Scientist: How does a small protein grip an exposed sheet where greasy side chains lie among charged and polar ones? It has to cover the former without stranding the latter away from water. Our target is a bacterial GGDEF domain-containing protein, and the binder is a 93-residue minibinder.

Target sequence: MEQLKASIEAEIKTGRIGTPVFLRCFYQVNQQFTDRGTIETLINLANSWMHSEIEFSHLREDDCQATVLLQFADGESALLSANYLTDAIQKSTIDLHLIGSRGVIYHQCALEYEYV

Starting binder: SPNEATVNLEDGTVVHVKVDEDGNFIVTVDVPGKEKVEQTLDKLDDDQEVDGHFFFSDGLLVFVEFKDSKDRDVSVLVRKEGDEWKAVVDVRN

Predicted starting complex, target first:
């Protein structure tokens, strides 16, 4: 997660995509090996990449998934989803689509099991 | 036009966005060889999936995901900035 955060921050800094405008992030998490604070982690990622403060948030959540809509003060938005996998064999995955004023970052990867 | 926008994609797909008098977005996705899909999006927190098309609006922008005529994943963001419409298109092979 920290490597992903730094990689996207570095790409934003190049100016290639211009100013971030919309983030769609979908995180499929294996609950057996991952901290349940997943949606808060996604919110923190969005905050690190957007340049204004969260003005509005709307959470929808059940036992299997959480989705949060964020609206930022300068008109940027984020749609963040977490799907909680119950199959012990499935690896966690993250799929993100960061749209800027001049370009797009698309990133999809499998996240390895993290042992603390 | 300050209350509608048309995005023409390279495969001939047309995405049309209109703002009605109540501020709702009416979004049309017309993929060549497929049936046209039209959705009215509430101006707040409206995410829907219809016939493999994902529609979202936060009242300031519209985000649509769908498969184009070449079965590629396409994302289109449409946002009004002042008197202009801005669109970003991403096609994933």
């Amino acid at each position: 997660m920290e490597q992903l955060k730094a990689s996207i921050e570095a790409e934003i800094k190049t100016g290639r995509i211009g100013t971030p405008v919309f983030l769609r992030c979908f995180y499929q998490v294996n609950q057996q090996f991952t901290d349940r604070g997943t949606i808060e982690t996604l919110i923190n990622l969005a905050n690190s990449w957007m340049h204004s403060e969260i003005e509005f948030s709307h959470l929808r959540e059940d036992d299997c998934q959480a989705t949060v809509l964020l609206q930022f003060a300068d008109g940027e938005s984020a749609l963040l989803s977490a799907n909680y996998l119950t199959d012990a064999i499935q690896k966690s995955t993250i799929d993100l689509h960061l749209i800027g004023s001049r370009g797009v970052i698309y990133h999809q990867c499998a996240l390895e099991y993290e042992y603390v | 036009s300050p209350n509608e926008a048309t995005v023409n994609l390279e495969d001939g797909t047309v995405v049309h966005v209109k703002v009605d008098e109540d501020g709702n977005f009416i979004v049309t996705v017309d993929v060549p060889g497929k049936e046209k899909v039209e959705q009215t999006l509430d101006k707040l927190d409206d995410d829907q999936e219809v016939d493999g098309h994902f529609f979202f609006s936060d009242g300031l922008l519209v985000f649509v995901e769908f498969k184009d005529s070449k079965d590629r994943d396409v994302s289109v963001l449409v946002r009004k900035e002042g008197d202009e419409w801005k669109a970003v298109v991403d096609v994933r092979n």

Colleague: The structures and the effects of mutations are all computed predictions, not measurements. In the starting model, binder strands 6 to 9 lie across the target's sheet, meeting its nonpolar V21, F22, L69, L79 and I99 and its polar R24, S77 and H97. Each mutant is compared with the working design, the best so far.

Scientist: Is R79Q, in binder strand 8, predicted to strengthen or weaken binding?

Colleague: To weaken it. The arginine rests against target V21 and hydrogen-bonds to the backbone of target D74 and G75. With glutamine, no reliable binding arrangement emerges. The shorter, neutral side chain may be unable to replace arginine's reach and broad charged tip.

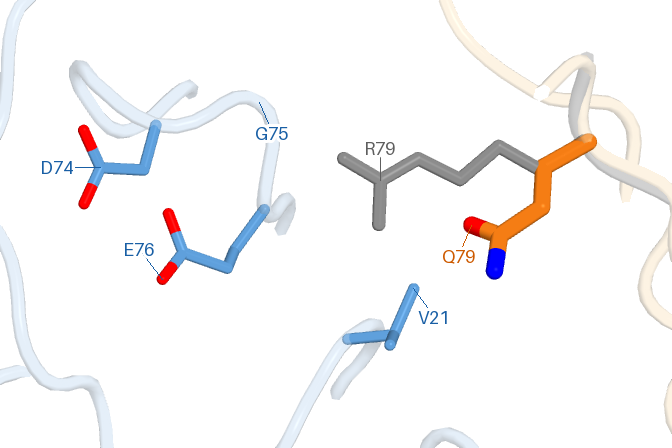
R79Q laid onto the earlier design's pose near target V21, D74 and G75, with the old side chain gray, the new one orange and target residues blue. In every panel, a dashed line is a polar contact in that particular model; some don't hold up in repeat predictions, and the text doesn't count them.

Scientist: Briefly, what about D47Y, in a binder loop?

Colleague: It improves predicted binding. Aspartate forms a salt bridge with target R60, whereas tyrosine lies against target L79. Binder V88 also gains contact with target S101, while binder L44 leaves target F56 and binder R79 loses its bond to target G75. Covering nonpolar surface plausibly outweighs an exposed ion pair. D47Y joins the working design.

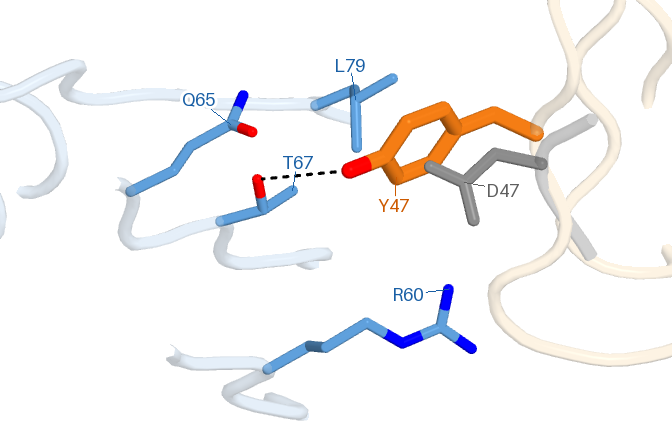
D47Y with target R60, Q65, T67 and L79.

Scientist: Choose one label for F56Y in binder strand 6: beneficial, detrimental or neutral.

Colleague: Strongly detrimental, by prediction. Phenylalanine nestles among target F22, L69 and L79, and the tyrosine mutant cannot be placed with confidence. Its hydroxyl probably fits poorly in that snug, oily patch.

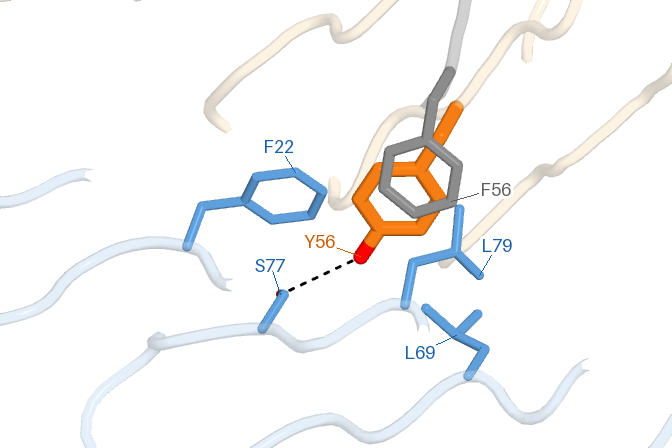
Binder F56Y with target F22, L69, S77 and L79.

Scientist: Should the binder loop mutation D58N strengthen or weaken binding?

Colleague: It is predicted to weaken it. Aspartate touches target L69, hydrogen-bonds to target S77 and makes a backbone hydrogen bond with target Q71. Asparagine keeps only the S77 bond. The binder shifts, separating its L77 from target V21 and its V88 from target S101. The carboxylate may position this loop in a way the amide cannot.

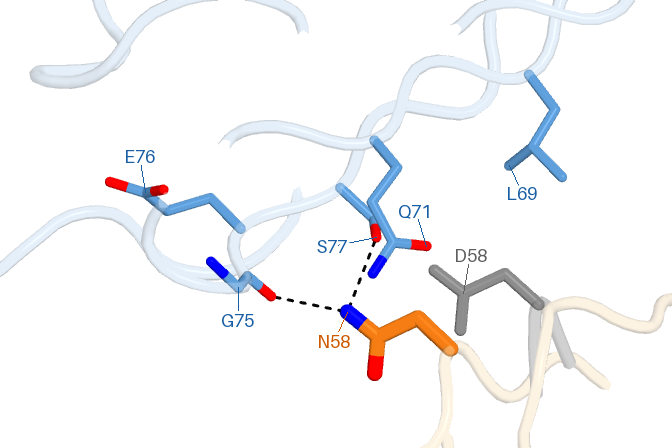
D58N with target L69, Q71 and S77.

Scientist: In short, what does Y47K do in the binder's loop?

Colleague: It impairs predicted binding. Tyrosine's contact with target L79 gives way to an uncertain docking. Lysine lacks the broad ring, and its charge may be unwelcome near target R60.

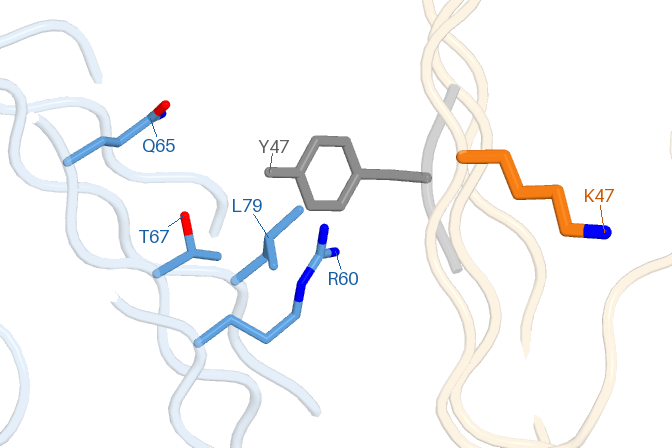
Y47K with target R60, T67 and L79.

Scientist: Is binder F56L beneficial, detrimental or neutral?

Colleague: Predicted to be very detrimental. No dependable pose remains. Leucine is still hydrophobic, so greasiness alone seems insufficient: spanning target F22, L69 and L79 probably takes the larger, flat phenyl ring.

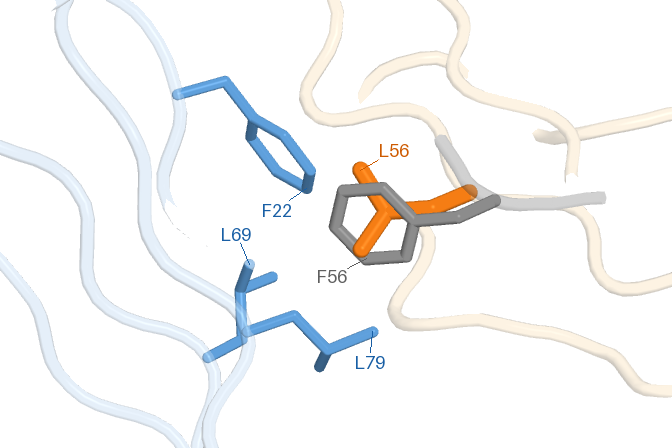
Binder F56L with target F22, L69 and L79.

Scientist: Would S75P, in binder strand 8, strengthen or weaken binding?

Colleague: The prediction is much weaker binding. Serine only grazes target H97, yet the proline mutant has no trustworthy placement. That faint contact hardly explains the result. More likely, proline disrupts the strand, since it restricts the backbone and lacks the amide hydrogen used in strand pairing.

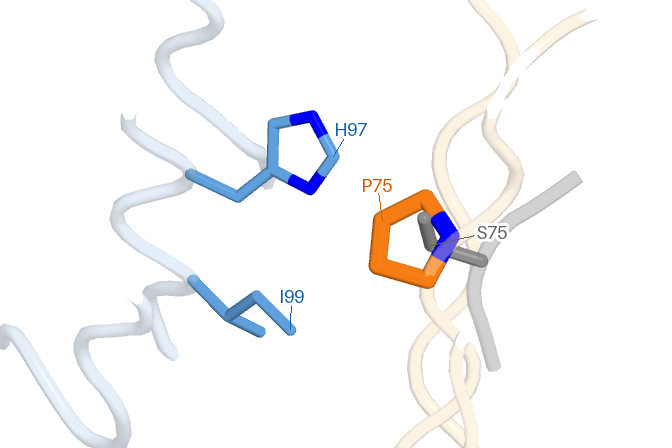
S75P with target H97 and I99.

Scientist: Briefly, binder F56W and binding?

Colleague: It greatly impairs predicted binding. The phenyl ring's seat on target F22, L69 and L79 is exchanged for an unresolved pose, perhaps because tryptophan is too bulky. With tyrosine and leucine also faring badly, this patch appears selective for size, shape and polarity.

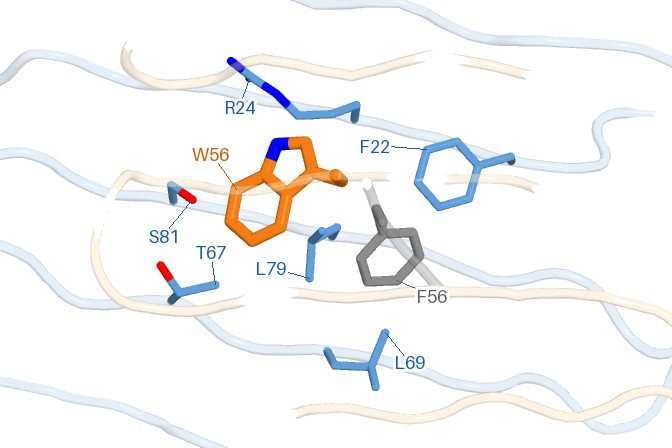
Binder F56W with target F22, R24, L69 and L79.

Scientist: Which label fits L77H, in binder strand 8?

Colleague: Severely detrimental in the model. Leucine sits against target V21, F22 and I99, while histidine yields no convincing complex. Burying its polar nitrogens against those hydrocarbons would probably cost hydrogen bonds to water with little in return.

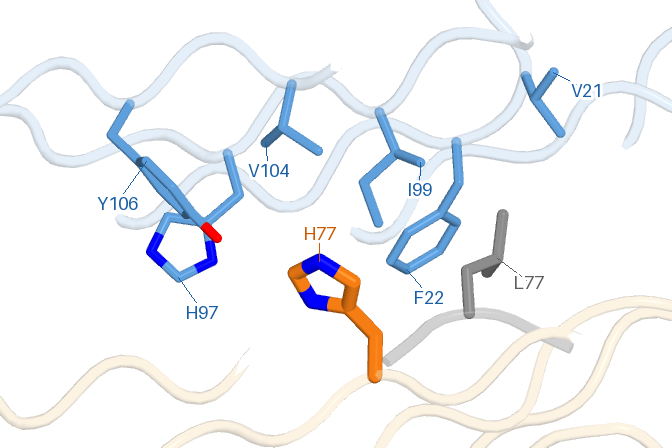
L77H with target V21, F22 and I99.

Scientist: Is binder R79K expected to strengthen or weaken binding?

Colleague: To weaken it greatly. In the working design, arginine's steady contact is with target V21, and with lysine the binder's position becomes uncertain. Positive charge alone is apparently not enough. The flat guanidinium group may matter, though that contact doesn't explain so large a loss.

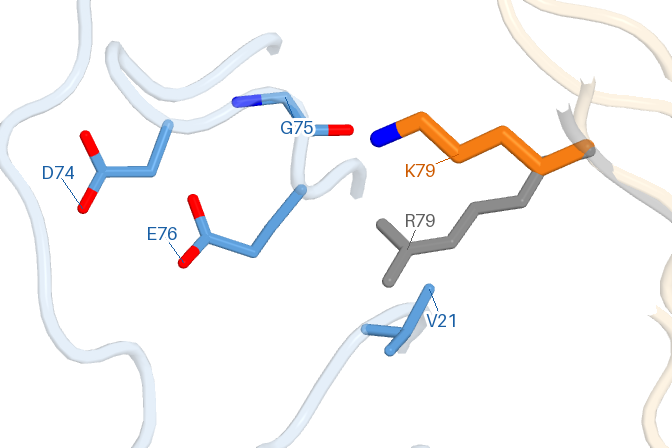
R79K laid onto the earlier design's pose near target V21, D74, G75 and E76.

Scientist: What is the short answer on F54Q, in binder strand 6?

Colleague: It impairs modelled binding. The ring now leans on target R24, and glutamine gives no reliable pose. An aromatic face can lie along an arginine side chain, which a flexible amide presumably does less well.

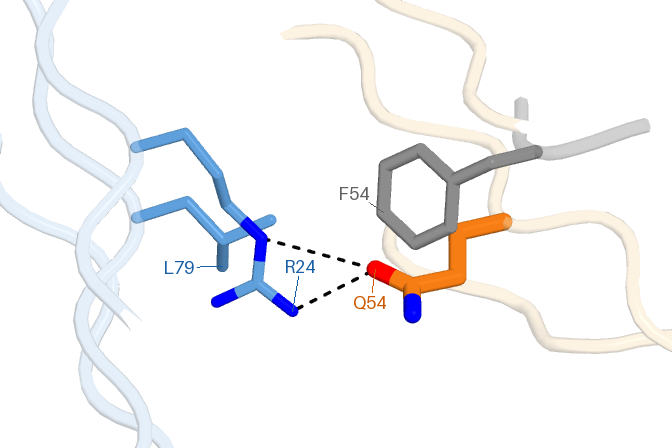
F54Q with target R24 and L79.

Scientist: Beneficial, detrimental or neutral for L44S, in a binder loop?

Colleague: Detrimental, as computed. Leucine has no persistent target contact in the working design, yet the serine mutant lacks a dependable docking. The contacts don't account for this, although leucine might support the loop's shape.

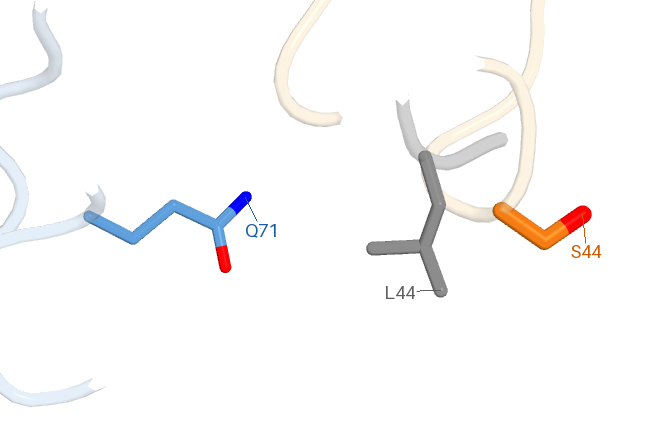
L44S with target Q71.

Scientist: Does binder D58V strengthen or weaken predicted binding?

Colleague: It weakens it. Valine rests on target Q71 but gives up aspartate's contact with target L69 and its hydrogen bonds with target Q71 and S77. Elsewhere, binder D45 meets target F56 and binder D90 meets target H97, while binder V88 leaves target S101. Together with D58N, this suggests that aspartate's particular bonding pattern is hard to replace.

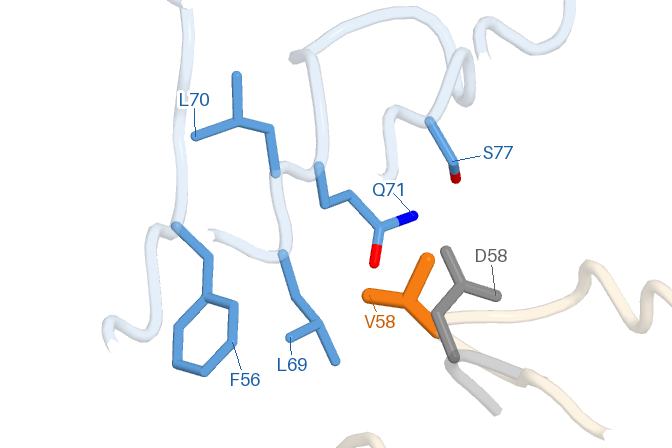
D58V with target F56, L69, Q71 and S77.

Scientist: Briefly, how does F63I in binder strand 7 affect binding?

Colleague: It is predicted to impair it. Phenylalanine covers target F22 and I99, whereas isoleucine leaves the pose in doubt. Isoleucine generally suits strands, but its shorter, branched shape may not bridge those residues.

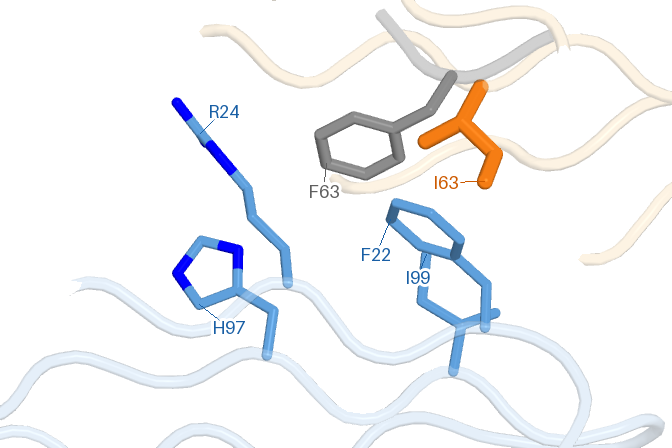
F63I with target F22, R24, H97 and I99.

Scientist: How would you label L60R, in a binder loop?

Colleague: Strongly beneficial, by prediction. Leucine merely brushes target Q71. Arginine lies along target Q71 and G75, hydrogen-bonding to target S77 and the backbone of target F72, G75 and E76. Binder L44 also gains contact with target F56 and L69. A long side chain tipped with hydrogen-bond donors seems well suited to the backbone carbonyls here. The working design now carries D47Y and L60R.

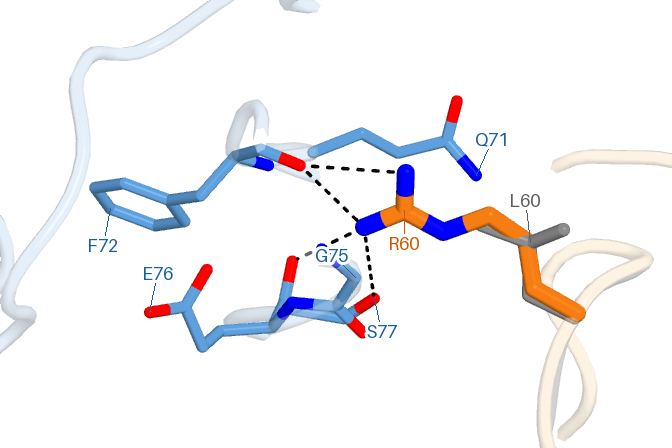
Binder L60R with target Q71, F72, G75, E76 and S77.

Scientist: Is D90P, in binder strand 9, predicted to strengthen or weaken binding?

Colleague: To weaken it sharply. Aspartate touches target V104, while proline makes no lasting contact. Binder Y47 picks up target R60 and T67, and binder F54 picks up target L79, but binder L44 loses target F56 and L69, and binder R60 loses its bond to target G75. Such scattered changes suggest that proline distorts the sheet.

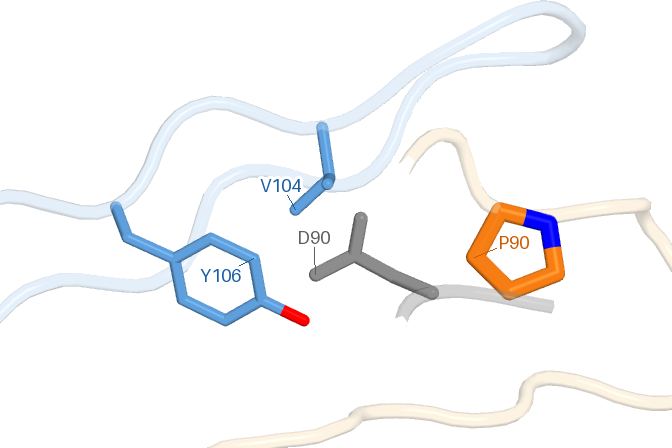
D90P with target V104 and Y106.

Scientist: In brief, binder F63Y and binding?

Colleague: It improves predicted binding. Tyrosine keeps the ring against target F22 and I99, gives up contact with target R24, and adds a hydrogen bond to target H97. Binder Y47 also settles on target L79, and binder F54 on target F26. The hydroxyl finds a partner here, which may explain the contrast with binder F56Y. F63Y enters the working design.

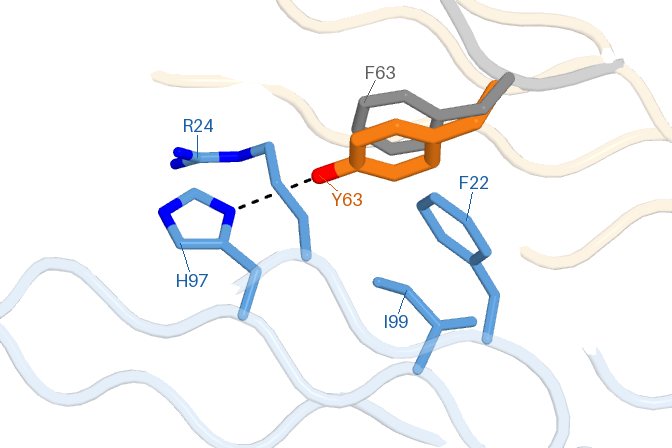
F63Y with target F22, R24, H97 and I99.

Scientist: Choose a label for binder R60E.

Colleague: Highly detrimental in the prediction. Arginine lies against target Q71 and G75 and bonds to the backbone of target F72 and E76, but glutamate holds no steady contact. Binder F54 also leaves target F26, and binder D58 loses a hydrogen bond to target Q71. The likely reason is that a carboxylate cannot donate hydrogen bonds to carbonyl oxygens.

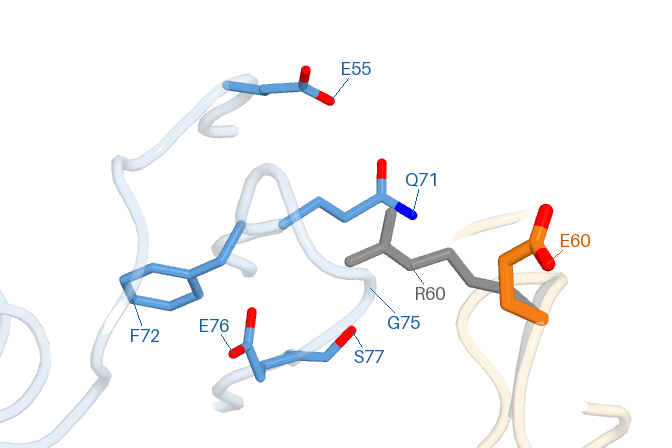
Binder R60E with target Q71, F72, G75 and E76.

Scientist: Would S75A, in binder strand 8, strengthen or weaken binding?

Colleague: Neither; predicted binding stays about the same. Serine now hydrogen-bonds to target Y106, which alanine only skims, and binder D45 gains contact with target H58. The serine's bond appears dispensable, supporting a backbone explanation for S75P. The working design keeps serine.

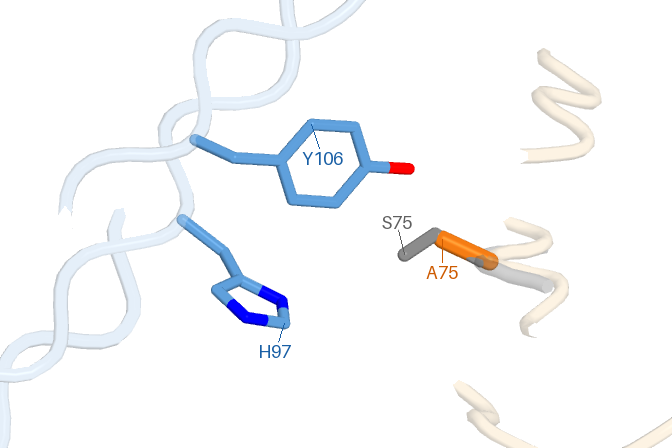
S75A with target H97 and Y106.

Scientist: Which design comes out best overall?

Colleague: The one combining D47Y, L60R and F63Y. Its modelled interface is confident, and its predicted binding is far better than the starting binder's.

Final binder: SPNEATVNLEDGTVVHVKVDEDGNFIVTVDVPGKEKVEQTLDKLDDYQEVDGHFFFSDGRLVYVEFKDSKDRDVSVLVRKEGDEWKAVVDVRN

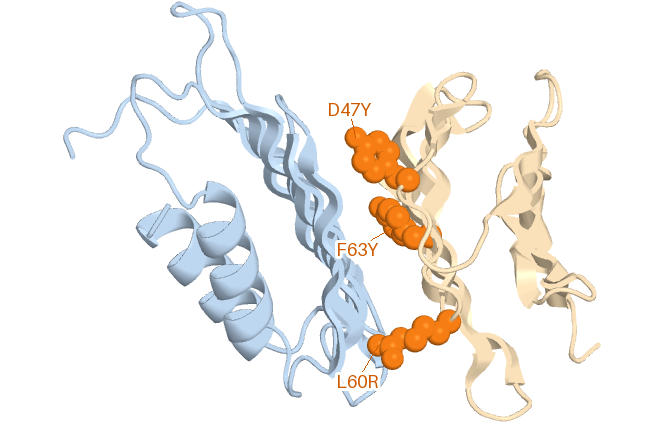
The whole final complex, with the target pale blue, the binder pale orange and side chains that differ from the start as orange spheres.

Scientist: So what does this target want from a binder?

Colleague: The predictions favor a closely fitted nonpolar center, with binder F56 against target F22, L69 and L79, and binder L77 against target V21, F22 and I99. Around it, they favor aromatic rings: binder Y47 on target F26 and L79, binder F54 on target R24 and F26, and binder Y63, which combines packing with a hydrogen bond to target H97.

At the rim, they favor arginine at binder position 60 to reach the target backbone at F72 and E76, aspartate at binder 58 for target Q71 and S77, and arginine at binder 79 beside target V21. Leucine is preferred to serine at binder 44, while binder 75 accepts serine or alanine.

The predictions argue against proline at binder strand positions 75 and 90, polar or resized side chains in the center, loss of the surrounding rings, and glutamate at binder 60. Even conservative swaps such as D58N and R79K cost predicted binding, so a similar shape or the same charge is no guarantee at this site.